# Nanobody changes against an (S)-ureidoglycine aminohydrolase cupin domain-containing protein

The target is an (S)-ureidoglycine aminohydrolase cupin domain-containing protein, or possibly one domain of it: MPLERIRLDDDSSFTAPTPVGAPLGQPVAHACTAGHRNVPDGKGSTGVWECSPGQFRRQVMEAEYSYIVSGEGSFTPDDGETIEFRAGDALYFTANTQGTWTIRQAVRKTYLILG

The starting nanobody, numbered sequentially rather than by an antibody scheme: QVQLQESGGGLVQAGGSLRLSCTTSGFTDGVFVLSWFRQAPGEEREFVGAISSSSDRTDYADSVEGRFTISRDNAKNTFYLQMNSLKTEDTAVYYCARDGNDPYFTTDAEFLPVWGQGTQVTVSS

Structure prediction before any mutation:
């Protein structure tokens, strides 16, 4: 089982940004990913996600642990309190979380999505 | 810029099978999730199933699990919905949909920005 290193600061490895699916107002946030790879046996995935400023709705079907590499914003679950975050924070989403991202400074995060 | 085209719809008798295709262009170099939805007349769009572009990870609605299978051919940028044991309740316009380039599965049409034009499937008794 090989060890893999994921570089969190490699700007050249990101996909072209695309608009988020459920934007709220302007600006429309755009997201992209880098270094995506699947955990063996279909048990999840890991990689790096980057998102420009904007407010948008998102469904988080699978549990996710993420570390915020840069940027800041908030996430407001539909049925919970707004959670502010910034670089250095980690976020833990339980499966089937639905809510609203507010990205104020472009966010880069590394994620582990638990299948 | 990302584009989707469905094909393969038609008329089929209950108990029969049909395979739909969805060809995608645009951003094909990253990871994304391709989803199938359907819409019967007077109904909301209903999630059918989804597949990752980079793994065999799939997800299916309860109503179709065991009968429908999603697969892909990355060399052709084409995704398939194999529908077996069709029922009259499966009659609908079938859509493929996807995000830009991110790995997140979703079951709610609200969250997907890119949609095909749809292909009609009619299951007769």

All structures and binding outcomes here are computed predictions, not laboratory measurements.

## F111H

Problem: The starting nanobody is the first reference. Its F111, in CDR3, rests against target R57, R58, Q59 and Q98. How does histidine compare?

Solution: The mutant comes out far behind in the prediction, with no reliable binding pose. This patch probably needs a broad, nonpolar ring to cover the carbon portions of its side chains, and histidine is smaller and more polar.

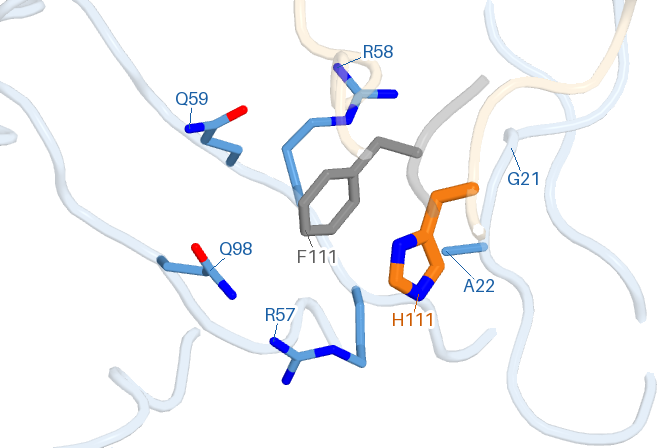
F111H laid onto the reference pose, with the old side chain gray, the new one orange, and target R57, R58, Q59 and Q98 blue. Only one of the repeated predictions is pictured each time, with dashes for its possible hydrogen bonds; the text counts only contacts that most of the models share.

## V31H

Problem: Binder V31, in CDR1, touches target H36. What happens when it becomes histidine?

Solution: The change is predicted to be deleterious. H31 keeps the contact and adds a hydrogen bond to target H36, but binder P103 loses touch with that residue. The larger ring may disturb neighboring packing more than its bond repays.

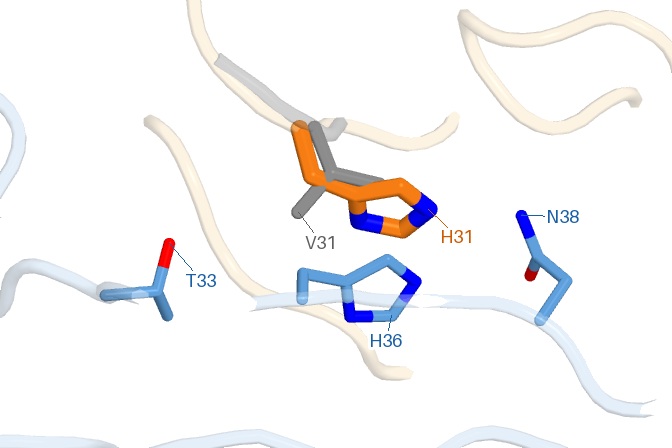
V31H beside target T33, H36 and N38.

## S54V

Problem: In CDR2, binder S54 makes backbone and side-chain hydrogen bonds with target N38. What does valine do here?

Solution: It is strongly disfavored by the calculation, which cannot place the nanobody with confidence. Valine lacks the hydroxyl, and its branched side chain may also crowd the backbone's approach to target N38.

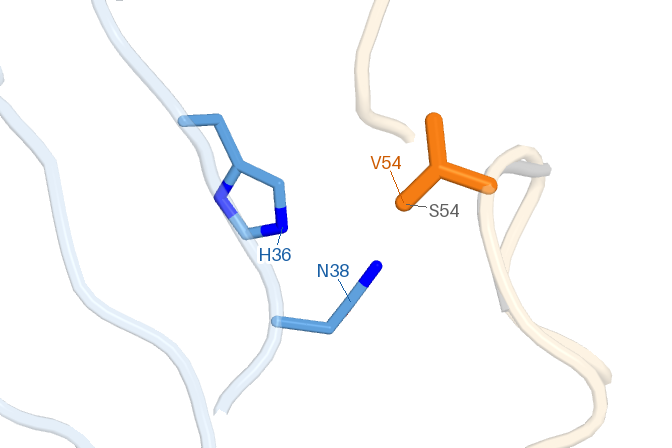
S54V on the reference pose, with target H36 and N38.

## E110L

Problem: Binder E110, in CDR3, forms a salt bridge with target R57. How does leucine fare in its place?

Solution: This mutant falls behind in the prediction. L110 only grazes target G21 and A22, which is probably too little nonpolar contact to make up for the lost charge pair.

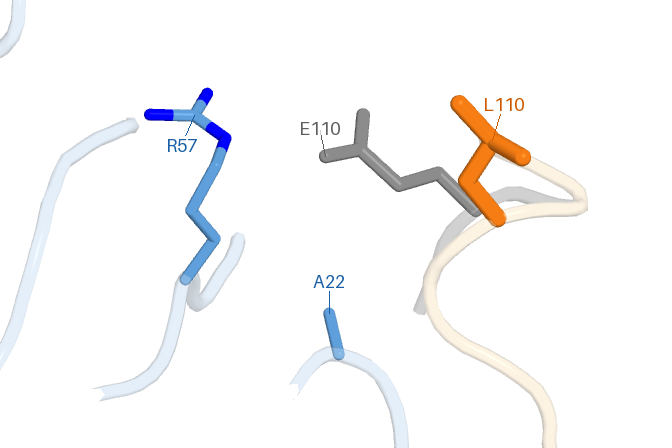
E110L near target A22 and R57.

## G30S

Problem: Binder G30, in CDR1, lightly brushes target T15. What is the effect of serine?

Solution: The change is predicted to be neutral, so the reference stays. S30 finds no lasting target contact. Binder F105 gains contact with target E62, while binder N101 loses its backbone hydrogen bond to target T18. Position 30 seems peripheral.

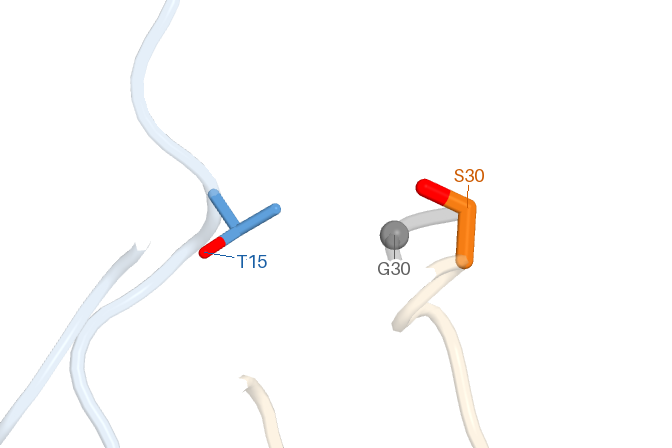
G30S with target T15.

## G100Q

Problem: Binder G100, in CDR3, just reaches target T18. What follows from giving it a glutamine side chain?

Solution: The mutant comes out level in the prediction and is not kept. Q100 lies against target T18, but binder N101 loses its backbone hydrogen bond to the same residue. The gain and loss may cancel.

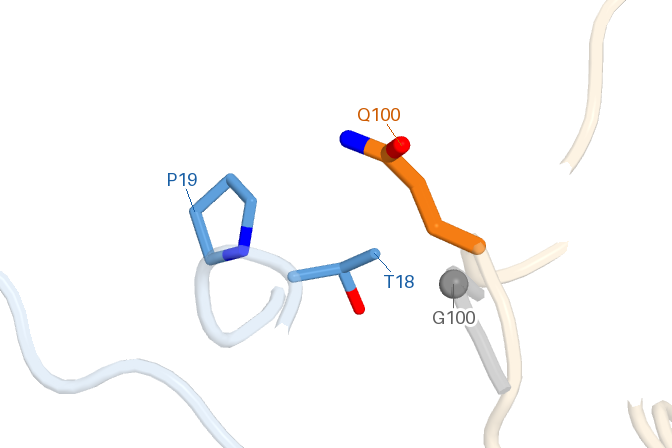
G100Q beside target T18 and P19.

## R57N

Problem: The binder's own R57, in CDR2, lies against target E62 and forms a salt bridge with it. How does asparagine compare?

Solution: The calculation heavily disfavors it and yields no dependable pose. Short and uncharged, asparagine cannot reproduce the salt bridge, which suggests that this charge pair anchors CDR2.

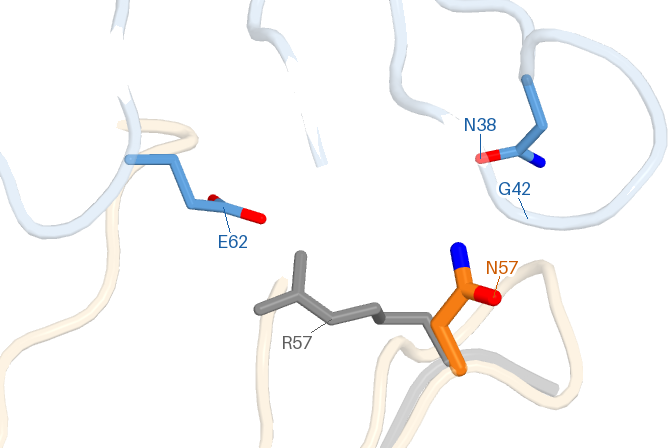
Binder R57N on the reference pose, with target N38, G42 and E62.

## N101D

Problem: Binder N101, in CDR3, touches target T15 and makes backbone hydrogen bonds with T18 and T33. What happens with similarly shaped aspartate?

Solution: Aspartate is predicted to be deleterious. D101 keeps the interactions with target T15 and T18 but loses the bond to T33. A likely reason is that a charged carboxylate cannot donate a hydrogen bond as the amide can.

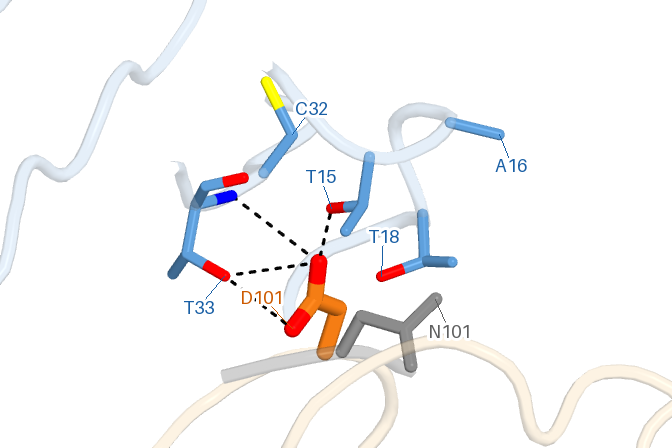
N101D among target T15, A16, T18, C32 and T33.

## P103N

Problem: In CDR3, binder P103 sits against target H36 and Y111. What does asparagine do there?

Solution: The calculation favors neither version, and proline stays. N103 keeps target H36, loses Y111 and hydrogen-bonds to S45. Binder Y104 trades its bonds to target E64 and K109 for contact with R58 and a bond to the Q59 backbone. The loop appears to find a comparable arrangement.

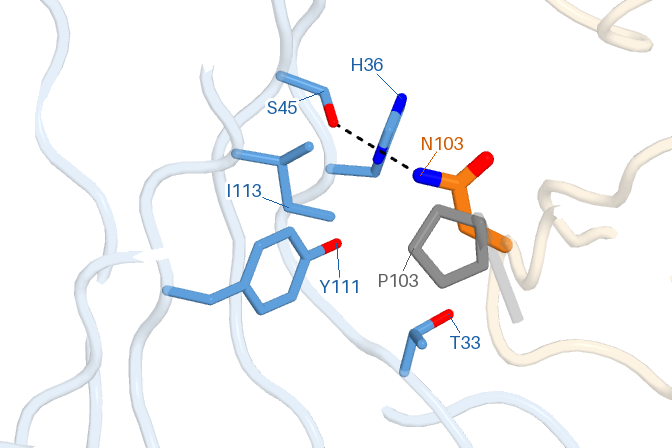
P103N with target H36, S45 and Y111.

## S54G

Problem: Binder S54 hydrogen-bonds to target N38. What if glycine removes its side chain?

Solution: The mutant lands far behind in the prediction, without a trustworthy pose. Since glycine and valine share this outcome, crowding alone is an unlikely explanation. The serine hydroxyl, which both lack, probably matters.

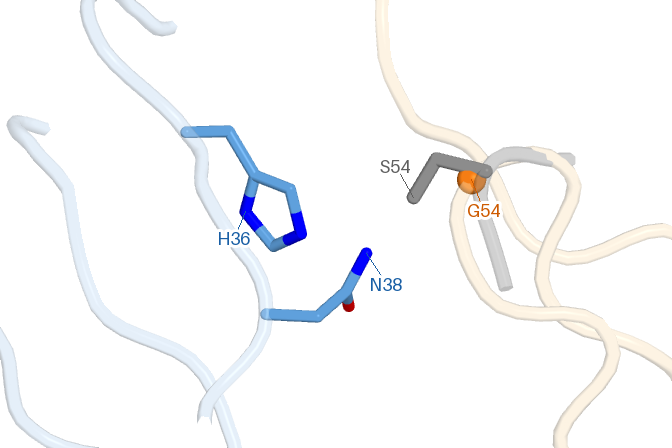
S54G on the reference pose, beside target H36 and N38.

## P113L

Problem: Binder P113, near the end of CDR3, contacts target G21. How does leucine fare?

Solution: Leucine comes out ahead in the prediction, and this mutant becomes the reference. L113 rests on target P19, while binder P103 shifts from target H36 to T33 and W49. Binder N101 loses contact with target T15, and binder T107 loses a hydrogen bond to target Q59. Improved nonpolar packing plausibly outweighs these losses.

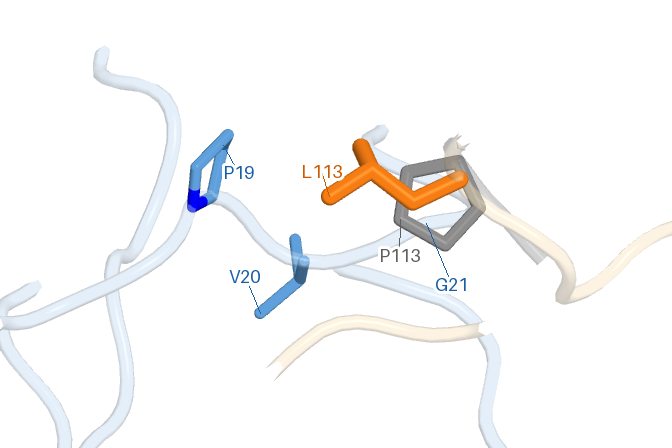
P113L beside target P19, V20 and G21.

## G100E

Problem: With L113 in place, binder G100 still only skims target T18. What does glutamate do?

Solution: It is disfavored by the calculation. As with glutamine, the new side chain contacts target T18 while binder N101 loses its backbone bond there. Binder F27 and P103 also lose target A16 and T33, respectively. The charge may explain the poorer result, though glutamine is judged against a different reference.

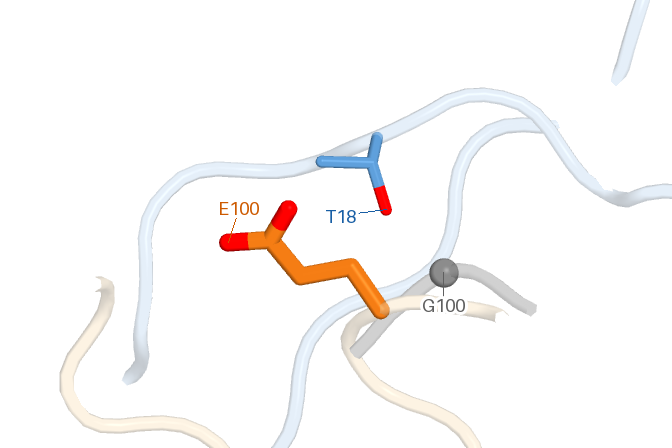
G100E next to target T18.

## S55N

Problem: Binder S55, in CDR2, makes only glancing contact with target N38 in the reference. How does asparagine compare?

Solution: The change is predicted to be severely deleterious, and no convincing pose emerges. So faint a contact does not explain so large an effect. The loop may need a small residue here to keep its shape.

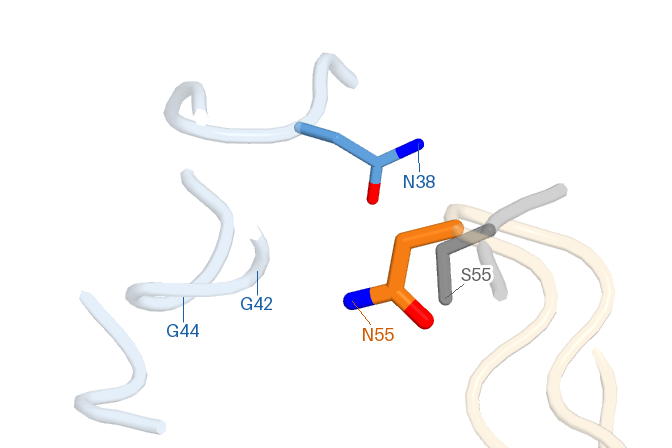
S55N on the reference pose, with target N38, G42 and G44.

## L113T

Problem: Binder L113 leans on target P19. What happens when it becomes threonine?

Solution: The mutant comes out behind in the prediction. T113 touches target G21 instead, as proline does, and binder P103 loses target T33 and W49. This supports the idea that leucine's longer nonpolar reach helps seat CDR3.

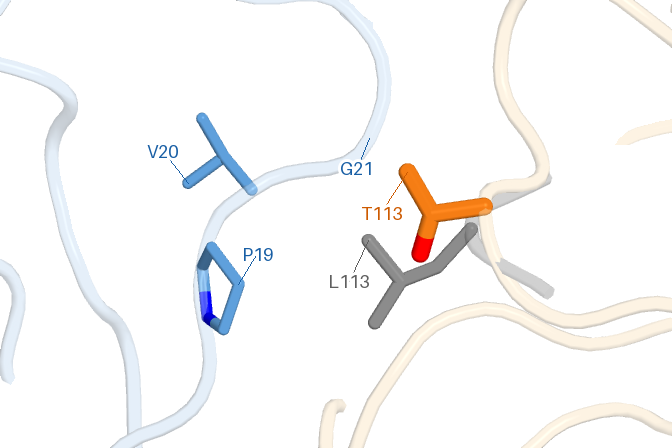
L113T near target P19, V20 and G21.

## Y104N

Problem: Binder Y104, in CDR3, contacts target W49, E64 and I113 and hydrogen-bonds to E64 and K109. What is the effect of asparagine?

Solution: The change is predicted to be beneficial and joins L113 in the new reference. N104 retains only a hydrogen bond to target E64. Target R58, however, gains a salt bridge with binder D99, packing with D102 and a hydrogen bond with T106. Removing the bulky ring may let CDR3 close around that arginine.

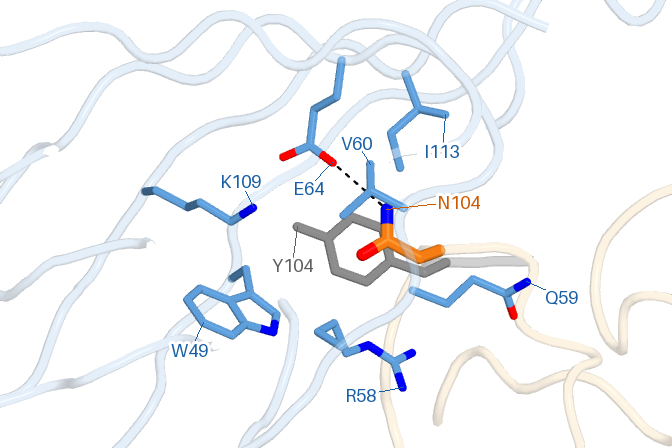
Y104N among target W49, R58, E64, K109 and I113.

## L112T

Problem: Binder L112, in CDR3, scarcely meets target G21. How does threonine fare?

Solution: Threonine is strongly disfavored by the calculation, which leaves the pose uncertain. Target contacts do not account for this. Leucine may instead support CDR3 by packing within the nanobody.

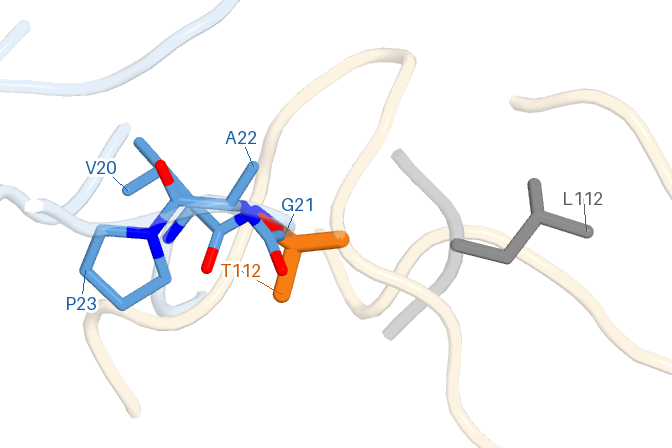
L112T on the reference pose, with target V20, G21, A22 and P23.

## D108N

Problem: Binder D108, in CDR3, makes a backbone hydrogen bond with target Q59. What does uncharged asparagine do?

Solution: The prediction puts this mutant behind the reference. N108 loses the bond and only brushes target Q59 and Q98. Binder P103 moves from target T33 and W49 to H36, and hydrogen bonds gained by binder S54 and T106 apparently do not compensate. Aspartate may help hold the loop's shape.

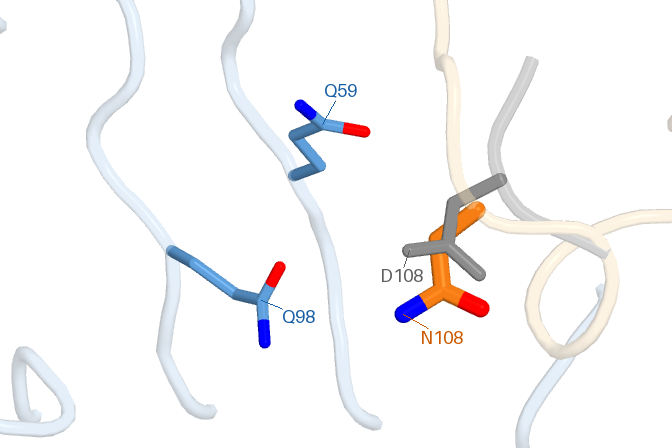
D108N beside target Q59 and Q98.

## The P113L/Y104N design

The best design overall carries P113L/Y104N and comes out far ahead of the start in the prediction, with a confidently modelled interface.

Its sequence: QVQLQESGGGLVQAGGSLRLSCTTSGFTDGVFVLSWFRQAPGEEREFVGAISSSSDRTDYADSVEGRFTISRDNAKNTFYLQMNSLKTEDTAVYYCARDGNDPNFTTDAEFLLVWGQGTQVTVSS

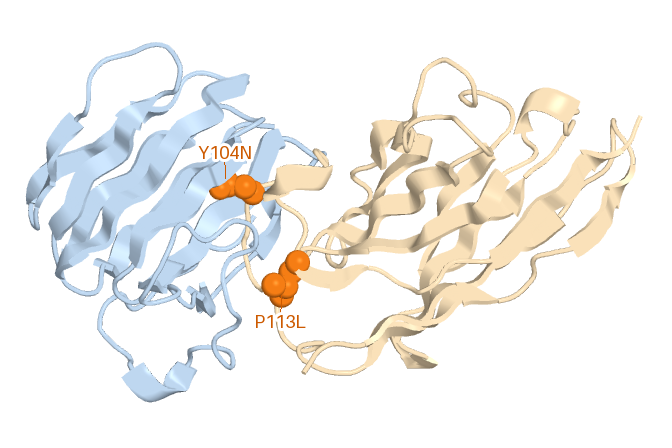
The whole final complex, with the target pale blue, the binder pale orange and the P113L/Y104N side chains as orange spheres.

## What this target wants from a binder

The predictions favor an interface led by CDR3 and centered on target R57, R58 and Q59. Acidic binder residues meet the arginines, with E110 pairing with target R57, and D99 and D102 with target R58. Binder F111 lays a nonpolar ring across this strand, while binder T107 and D108 make backbone hydrogen bonds with target Q59.

Elsewhere in CDR3, the calculation prefers leucine at 113, reaching target P19, and asparagine over tyrosine at 104, facing target E64. It also prefers asparagine to aspartate at 101, and the reverse at 108. In CDR2, it favors small serines at 54 and 55 beside target N38, and a long, positive arginine at 57 opposite target E62.

The binder changes G30S, G100Q and P103N are tolerated in the starting design without predicted gain. The predictions argue against breaking the salt bridges, adding acids at 100 or 101, placing histidine at 31, or making positions 111 to 113 more polar. They also favor keeping binder S55 and L112, which hardly touch the target yet are very costly to replace in the mutants tried.